The target is a bacterial 5-formyltetrahydrofolate cyclo-ligase.

Target sequence: MEDKKTIRQQMKARLQQLTDEQKQAYDKEIARNLYALPLWQNATTIGITISRGIEVNTKPIIEKAWQAGKAVAVPKCDPVTKTMRFREICSFSQLESVYFDLWEPIAAVTREVAADDIDVMIVPGICFSRNGYRIGYGGGYYDRYLQHFSQTTISLAYTFQVIDDIPSEPHDIPVQQIITNDEVIVCDE

Starting minibinder: RYKPRGHPMTREEFLNDPEYQELQREAEELKAKGSPAVREVIEDLFELLAESFASPIFQKAVQETLREYKEGEIDDEEALEELHLFIRHLP

Co-folded model of the target and the binder:
Amino acid sequence: MEDKKTIRQQMKARLQQLTDEQKQAYDKEIARNLYALPLWQNATTIGITISRGIEVNTKPIIEKAWQAGKAVAVPKCDPVTKTMRFREICSFSQLESVYFDLWEPIAAVTREVAADDIDVMIVPGICFSRNGYRIGYGGGYYDRYLQHFSQTTISLAYTFQVIDDIPSEPHDIPVQQIITNDEVIVCDE
Amino acid sequence: RYKPRGHPMTREEFLNDPEYQELQREAEELKAKGSPAVREVIEDLFELLAESFASPIFQKAVQETLREYKEGEIDDEEALEELHLFIRHLP
Repeated sequence: MEDKKTIRQQMKARLQQLTDEQKQAYDKEIARNLYALPLWQNATTIGITISRGIEVNTKPIIEKAWQAGKAVAVPKCDPVTKTMRFREICSFSQLESVYFDLWEPIAAVTREVAADDIDVMIVPGICFSRNGYRIGYGGGYYDRYLQHFSQTTISLAYTFQVIDDIPSEPHDIPVQQIITNDEVIVCDE
Repeated sequence: RYKPRGHPMTREEFLNDPEYQELQREAEELKAKGSPAVREVIEDLFELLAESFASPIFQKAVQETLREYKEGEIDDEEALEELHLFIRHLP
């Protein structure tokens, strides 16, 4: 039995144990599995984070989306209201640093993208269950956003980030699929 | 144009406001329990709150983040990120 804080700490430590070589191989395989999915191939606009340090690397995925003519929307957080607004970027130069490697789109040179215009949302997390529940980063930004998001939701994860016991609340919103370096998990029963 | 309320508040008047003093007391409790990094960002944020005469709405949002940290809803790194977002959002 573990609380969310302990699970987060243990998983962050495990992620830090990846060598650069292992991480690159896993990131490549996750991306390959993603690109093979019709949900990716048919999407015209994706919502995705700018990955940080130990996370699955999203930069190659963003570049692949642009090469395929897809729009890429990334989140900008408002800590006063605890909301996110997704804004389209056409270049990494449209980002600004908030804190070290936490990047957000520059509002003055980007446009907002409504939830209804995002075909696939790639939702971050630290740990996942096979039925799609997540232990995410704090603040609850994605949990709030997903209450108003009705399109496809997926997560990218290393296989070891999928665990059996995730404490969940009745109001938590699971993702529909988890793409790992070993498999694609369809999360409904 | 609009006419801001609460001006001309002095720094002393801001610092002596009972709601702000309560927020500071809550922050001091957390500085004693948090990591050195969390203590440092709280100190930085509160200097900026005073310098900017941060609004009651802004102060209440900070208070909620501190409560989340106190209750273990967010961990040290998550608190650091959120507190830095507040620093970036100050006028």

Every structure here, and every verdict on whether a change strengthens, weakens or preserves binding, is computed rather than measured.

## Step 1: Thr65 and Glu68

The starting design is our first reference, the best design so far. Its helix 4 receives isoleucine in place of Thr65 and leucine in place of Glu68. Both old residues engage the target's Lys82, the threonine by a hydrogen bond and the glutamate by a salt bridge. With these changes, affinity will probably fall sharply.

The binder can no longer be placed reliably on the target. Offering a lysine hydrocarbon where it had polar partners is a likely cause, though we cannot divide the blame between the changes.

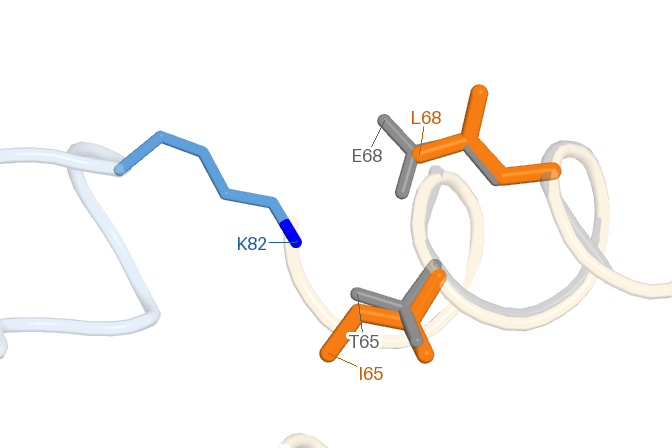
Isoleucine in place of Thr65 and leucine in place of Glu68, overlaid on the reference pose, with old side chains gray, new ones orange and the target's Lys82 blue. Each close-up shows one of several predicted models, with close polar atoms joined by dashes; a bond that most other predictions lack is treated as absent in the text.

## Step 2: Asp75

Next comes arginine in place of Asp75, a binder loop residue salt-bridged to the target's Lys12. Under this change, predicted affinity goes down steeply.

No dependable binding geometry emerges. Presumably the reversed charge turns attraction to the lysine into repulsion.

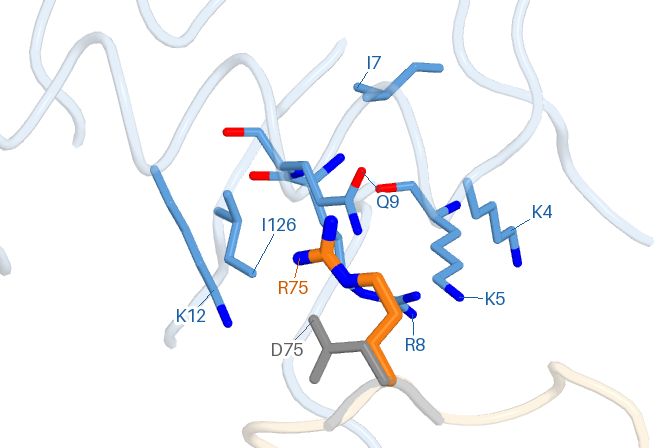
Arginine in place of Asp75, overlaid on the reference pose near target residues including Lys5, Arg8 and Lys12.

## Step 3: Lys33

Binder helix 2 gets alanine in place of Lys33, which has no consistent contact with the target. In this binder, the change boosts predicted binding, and the variant becomes the reference.

The alanine has no regular target partner either, so the contacts do not explain the gain.

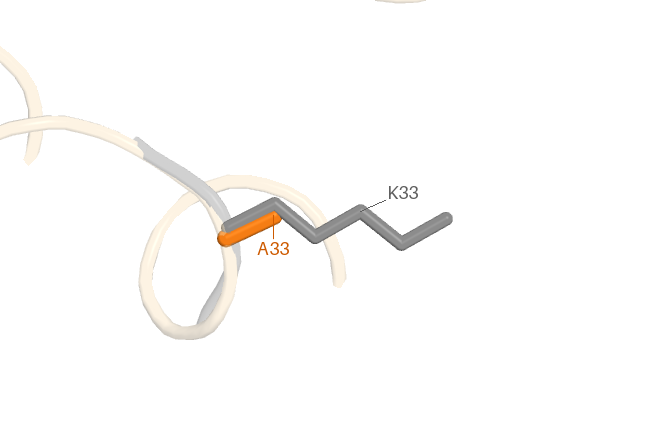
Alanine in place of Lys33, with the old binder overlaid on the new pose and no target residue near enough to draw.

## Step 4: Leu85

Binder helix 5 receives isoleucine in place of Leu85, which rests against the target's Pro79 and Val98. With this swap, affinity will probably decrease a great deal.

Isoleucine keeps those neighbours, but the binder's His89 loses its hydrogen bond to the backbone of target Cys77. Branching closer to the main chain may alter how the helix seats.

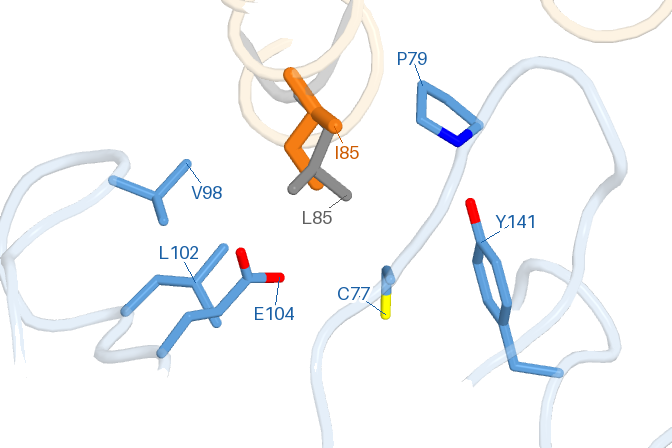
Isoleucine in place of Leu85, among target residues including Cys77, Pro79 and Val98.

## Step 5: Glu78

Here we have aspartate in place of Glu78, a helix 5 residue that forms salt bridges with the target's Arg8 and Lys12. Under this change, computed affinity holds roughly steady, and the reference keeps glutamate.

The shorter acid loses those bridges and only grazes the target's Tyr137 and Gly138. Perhaps negative charge near the basic residues is enough without direct pairing.

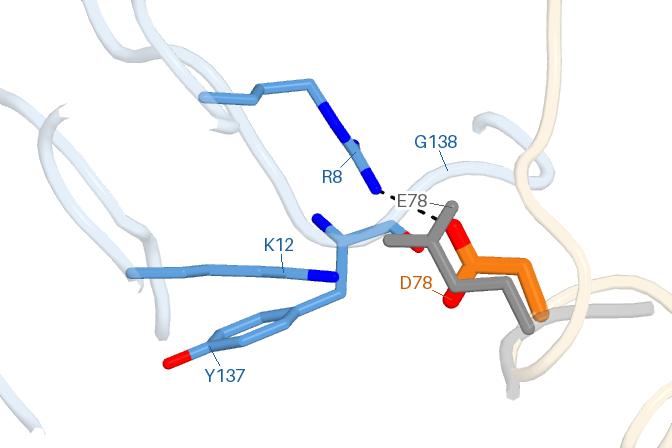
Aspartate in place of Glu78, with the target's Arg8, Lys12, Tyr137 and Gly138.

## Step 6: Glu78 again

The same position, paired with target Arg8 and Lys12, now takes serine in place of Glu78. In this binder, serine is predicted to reduce binding.

It hydrogen-bonds to the backbone of target Tyr137, which apparently does not compensate. Since aspartate also loses the bridges but is tolerated, the missing charge is the likelier cost.

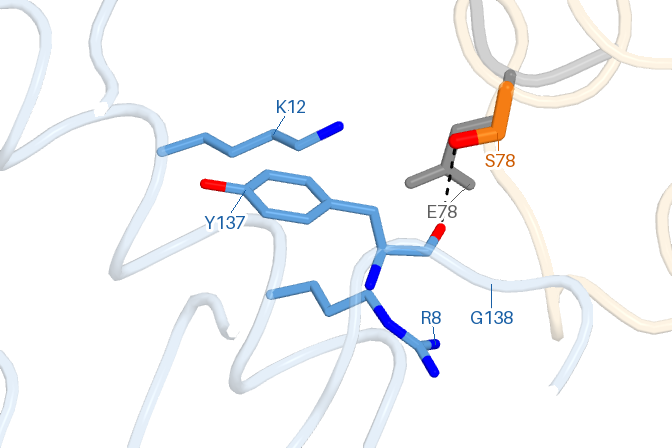
Serine in place of Glu78, with the target's Arg8, Lys12, Tyr137 and Gly138.

## Step 7: His89

Near the end of helix 5, the change is lysine in place of His89. The histidine hydrogen-bonds to the target's Cys77 backbone and lies against its Asp78 and Pro79. With lysine there, affinity will probably increase, and this becomes the reference.

Lys89 gives up the hydrogen bond, stays against Pro79 and forms a salt bridge with Asp78. A full positive charge seems the better match for that carboxylate.

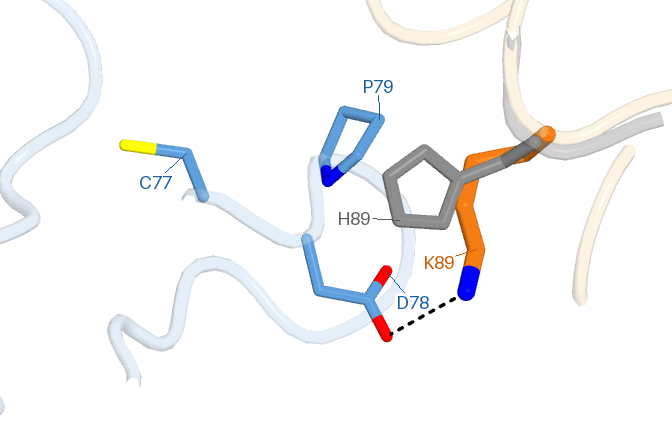
Lysine in place of His89, beside the target's Cys77, Asp78 and Pro79.

## Step 8: Gly72

The loop between binder helices 4 and 5 gets threonine in place of Gly72, which just brushes the target's Lys5. Under this change, modelled affinity drops a long way.

The prediction gives no trustworthy placement of the binder. The loop may need a backbone conformation that favors glycine, or may lack room for a side chain.

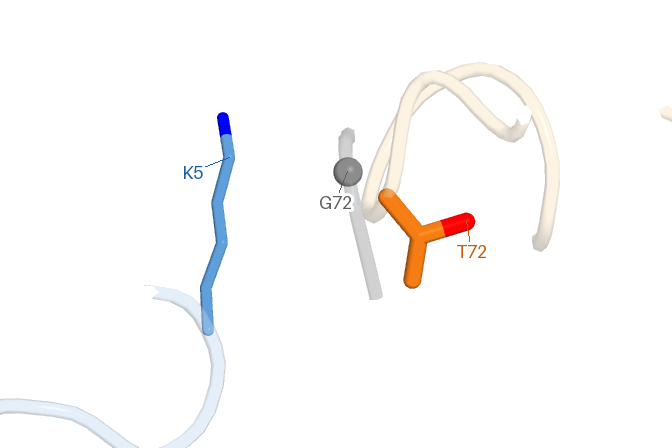
Threonine in place of Gly72, overlaid on the reference pose beside the target's Lys5.

## Step 9: Glu73 and Glu81

This step combines aspartate in place of Glu73, in the loop, with isoleucine in place of Glu81, on helix 5. The backbone of Glu73 hydrogen-bonds to target Arg8. Glu81 pairs with the target's Arg52 and touches its Leu102, but also sits near its Asp101, a like charge. Together the changes boost predicted binding, and both enter the reference.

Asp73 keeps the backbone bond and adds a salt bridge to target Lys5, while Ile81 nestles against Arg52 and Leu102. Elsewhere in the binder, Glu77 regains its starting salt bridge to Arg52, and the Glu71 backbone gains a hydrogen bond to Lys5. Better loop anchoring and less repulsion from Asp101 are both plausible, and neither change can take sole credit.

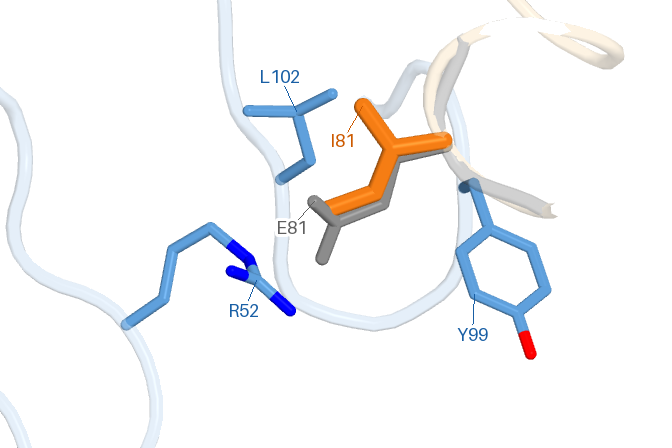
Isoleucine in place of Glu81, with the target's Arg52, Tyr99 and Leu102.

## Step 10: Pro8

An early binder loop receives tyrosine in place of Pro8, which has no persistent target contact. With this change, affinity will probably stay put, so proline remains.

Tyrosine finds no lasting partner either, consistent with a position away from the interface.

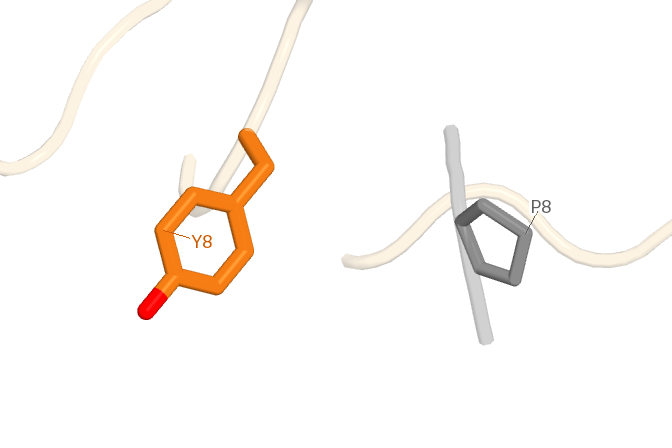
Tyrosine in place of Pro8, with the old binder overlaid on the new pose and no target residue near enough to draw.

## Step 11: His84

Helix 5 takes tryptophan in place of His84, which leans on the target's Tyr99. Under this change, expected affinity goes down sharply.

Tryptophan retains that contact and hydrogen-bonds to the backbone of target Val98. Binder Val38 and Ile81 newly touch target Phe100 and Tyr99, respectively. However, binder Phe58 leaves target Val80, and binder Glu71 and Asp73 lose their bonds to target Lys5. The larger ring may win local contacts at the expense of the overall fit.

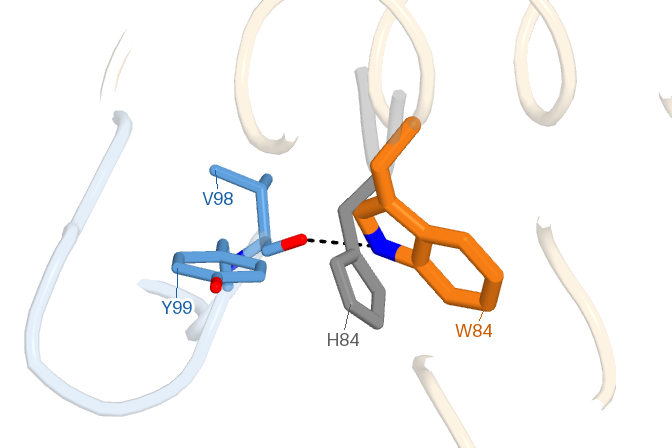
Tryptophan in place of His84, beside the target's Val98 and Tyr99.

## Step 12: Gly72 again

Now the loop gets tyrosine in place of Gly72, whose contact with target Lys5 is only glancing. In this binder, tyrosine greatly reduces predicted binding.

As with threonine, the binder's placement becomes uncertain. That such different side chains fare alike suggests a need for glycine's flexibility or small size.

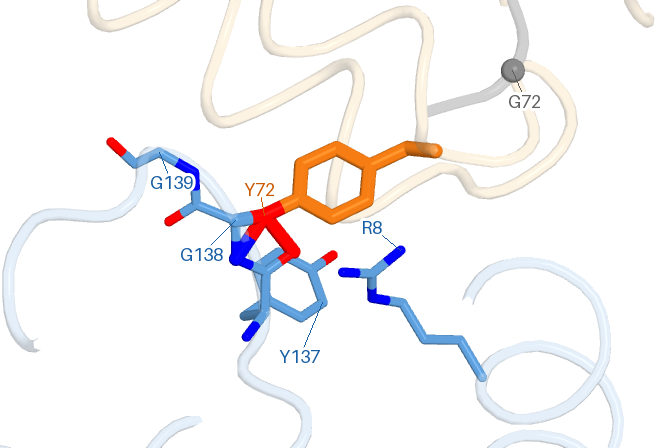
Tyrosine in place of Gly72, with the target's Arg8, Tyr137, Gly138 and Gly139.

## Step 13: His84 again

This time it is isoleucine in place of His84, the ring lying against target Tyr99. With this change, affinity will probably decrease substantially.

Isoleucine still touches Tyr99. Binder Glu68 gains a salt bridge to target Lys82, while binder Asp73 loses its bridge to target Lys5. These differences hardly explain so large a drop, but alongside tryptophan they suggest that histidine's shape or polarity matters.

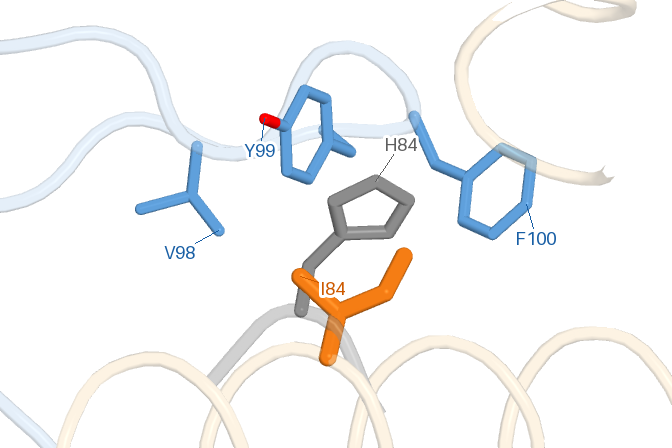
Isoleucine in place of His84, with the target's Val98, Tyr99 and Phe100.

## Step 14: Glu82 and Leu85

Helix 5 receives tryptophan in place of Glu82 and isoleucine in place of Leu85. The glutamate forms a salt bridge with target Lys82 and both hydrogen-bonds to and rests on target Tyr141. The leucine contacts target Pro79 and Val98. Under the pair, computed affinity falls heavily.

Trp82 lies against the target's Cys77, Pro79 and Tyr141 without the polar bonds, and Ile85 trades Val98 for target Leu102. Binder Glu28 reaches target Tyr99 and Phe100, and binder Glu68 pairs with Lys82, but Asp73 again loses its bridge. Ile85 was already costly alone in step 4, so tryptophan's own effect is unresolved.

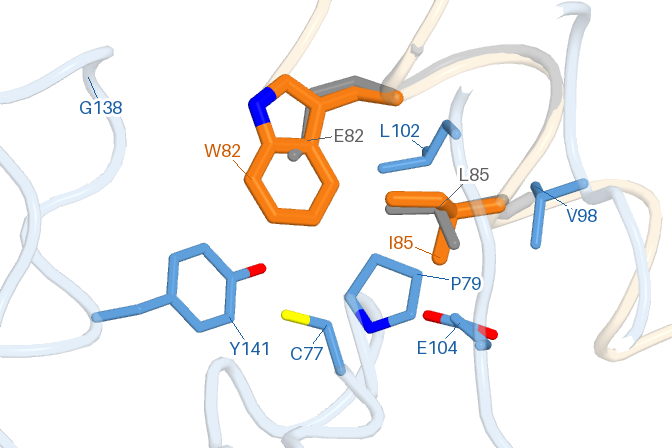
Tryptophan in place of Glu82 and isoleucine in place of Leu85, among target residues including Cys77, Pro79, Val98, Leu102 and Tyr141.

## Step 15: Glu68

Helix 4 gets isoleucine in place of Glu68, which in the current reference only skims target Lys82. In this binder, the change is expected to reduce binding severely.

Isoleucine makes no stable target contact, and the binder shifts. Its Glu71 and Asp73 lose their bonds to target Lys5, and its Glu78 loses the bridge to target Lys12. Taken with step 1, this suggests that an acid here helps orient the binder in a way a hydrophobic residue cannot.

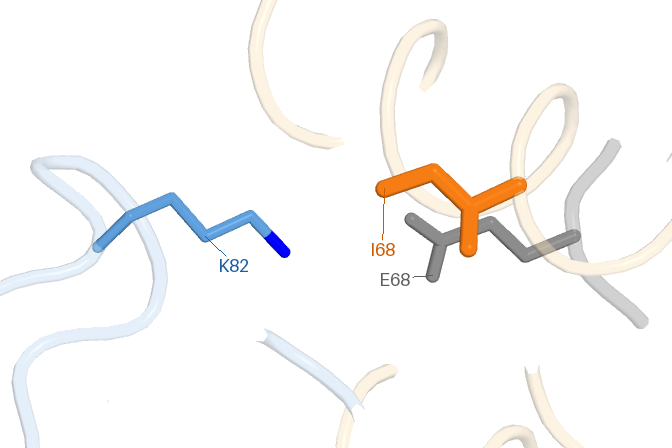
Isoleucine in place of Glu68, near the target's Lys82.

## Step 16: Glu78 in the current reference

Aspartate in place of Glu78 comes up again. The glutamate now touches the target's Tyr137 as well as pairing with its Arg8 and Lys12. With aspartate, affinity will probably stay about the same, and the reference is unchanged.

Asp78 retains only the Lys12 bridge, again suggesting that charge matters more than reach. The bridge from binder Asp73 to target Lys5 also disappears, so its loss alone is unlikely to explain the earlier large drops.

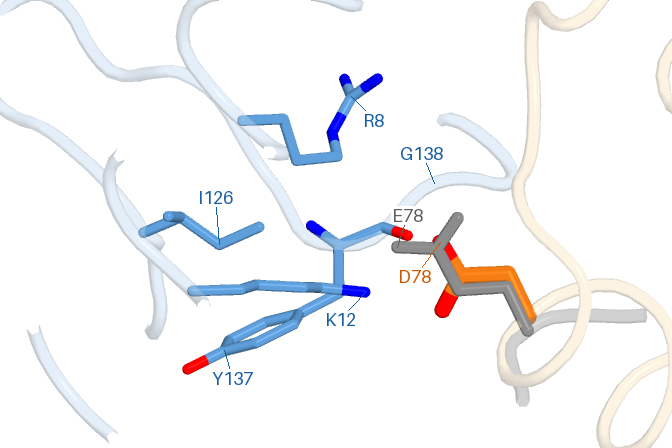
Aspartate in place of Glu78, with target residues including Arg8, Lys12 and Tyr137.

## Step 17: Arg88

Helix 5 takes glycine in place of Arg88. On the target, this arginine pairs with Glu96 and Glu104 and lies against Val98, but also approaches the positively charged Lys76. Under this change, predicted affinity holds about level, and arginine stays.

Glycine keeps none of those contacts. Relief of repulsion from Lys76 may offset the loss, or the bridges may simply contribute little.

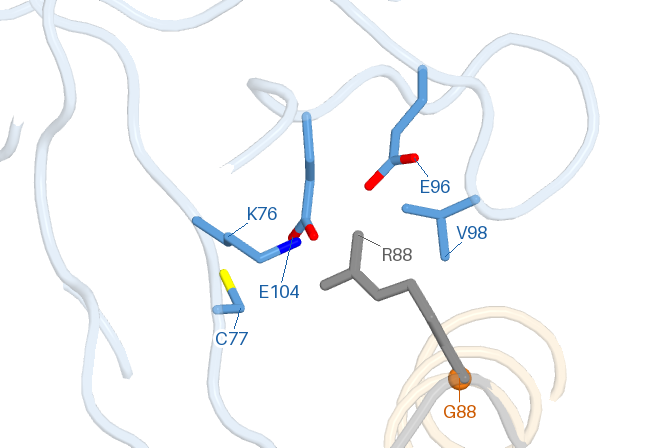
Glycine in place of Arg88, with target residues including Lys76, Glu96, Val98 and Glu104.

## The resulting design

The best design is the reference from step 9, carrying Ala33, Asp73, Ile81 and Lys89. It is predicted to bind far better than the start, and its interface is modelled with confidence.

Final sequence: RYKPRGHPMTREEFLNDPEYQELQREAEELKAAGSPAVREVIEDLFELLAESFASPIFQKAVQETLREYKEGDIDDEEALIELHLFIRKLP

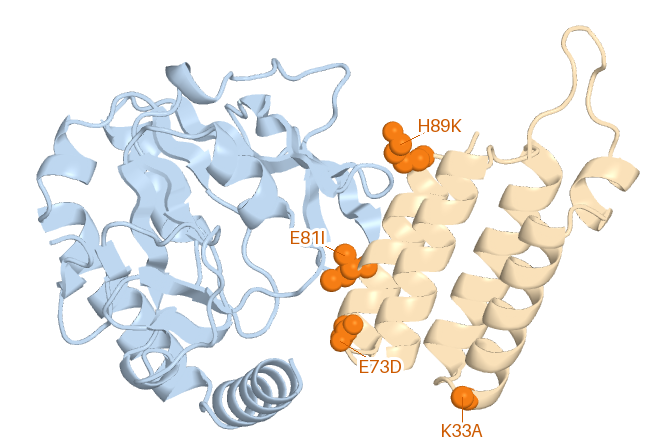
The whole final complex, with the target pale blue, the binder pale orange and side chains that differ from the start as orange spheres.

## What the predictions favor

Helix 5 carries most of the interface, supported by helix 4 and their connecting loop. Facing the target's basic Lys5, Arg8 and Lys12, the predictions favor acids: Asp75, glutamate or aspartate at 78, and perhaps Asp73. Around target Lys82, they favor keeping the binder's polar Thr65, Glu68 and Glu82, although only Glu68 was tested alone. Opposite target Asp78, they prefer lysine to histidine at binder position 89.

The less polar contacts appear sensitive to shape, with binder Leu85 preferred against target Pro79 and Val98, and binder His84 against target Tyr99. Binder Ile81 plausibly suits target Leu102, but its gain is inseparable from that of Asp73. The binder's Phe58, Ala61, Leu80 and Phe86 supply further packing that was never varied. Its Ala33 helps for no visible reason, while its well-connected Arg88 seems dispensable.

The predictions argue against reversing the charge at binder position 75, removing it at 78, putting a hydrophobic residue at 68 or adding a side chain at Gly72. They also disfavor tryptophan or isoleucine at 84, and even so modest a change as isoleucine in place of Leu85.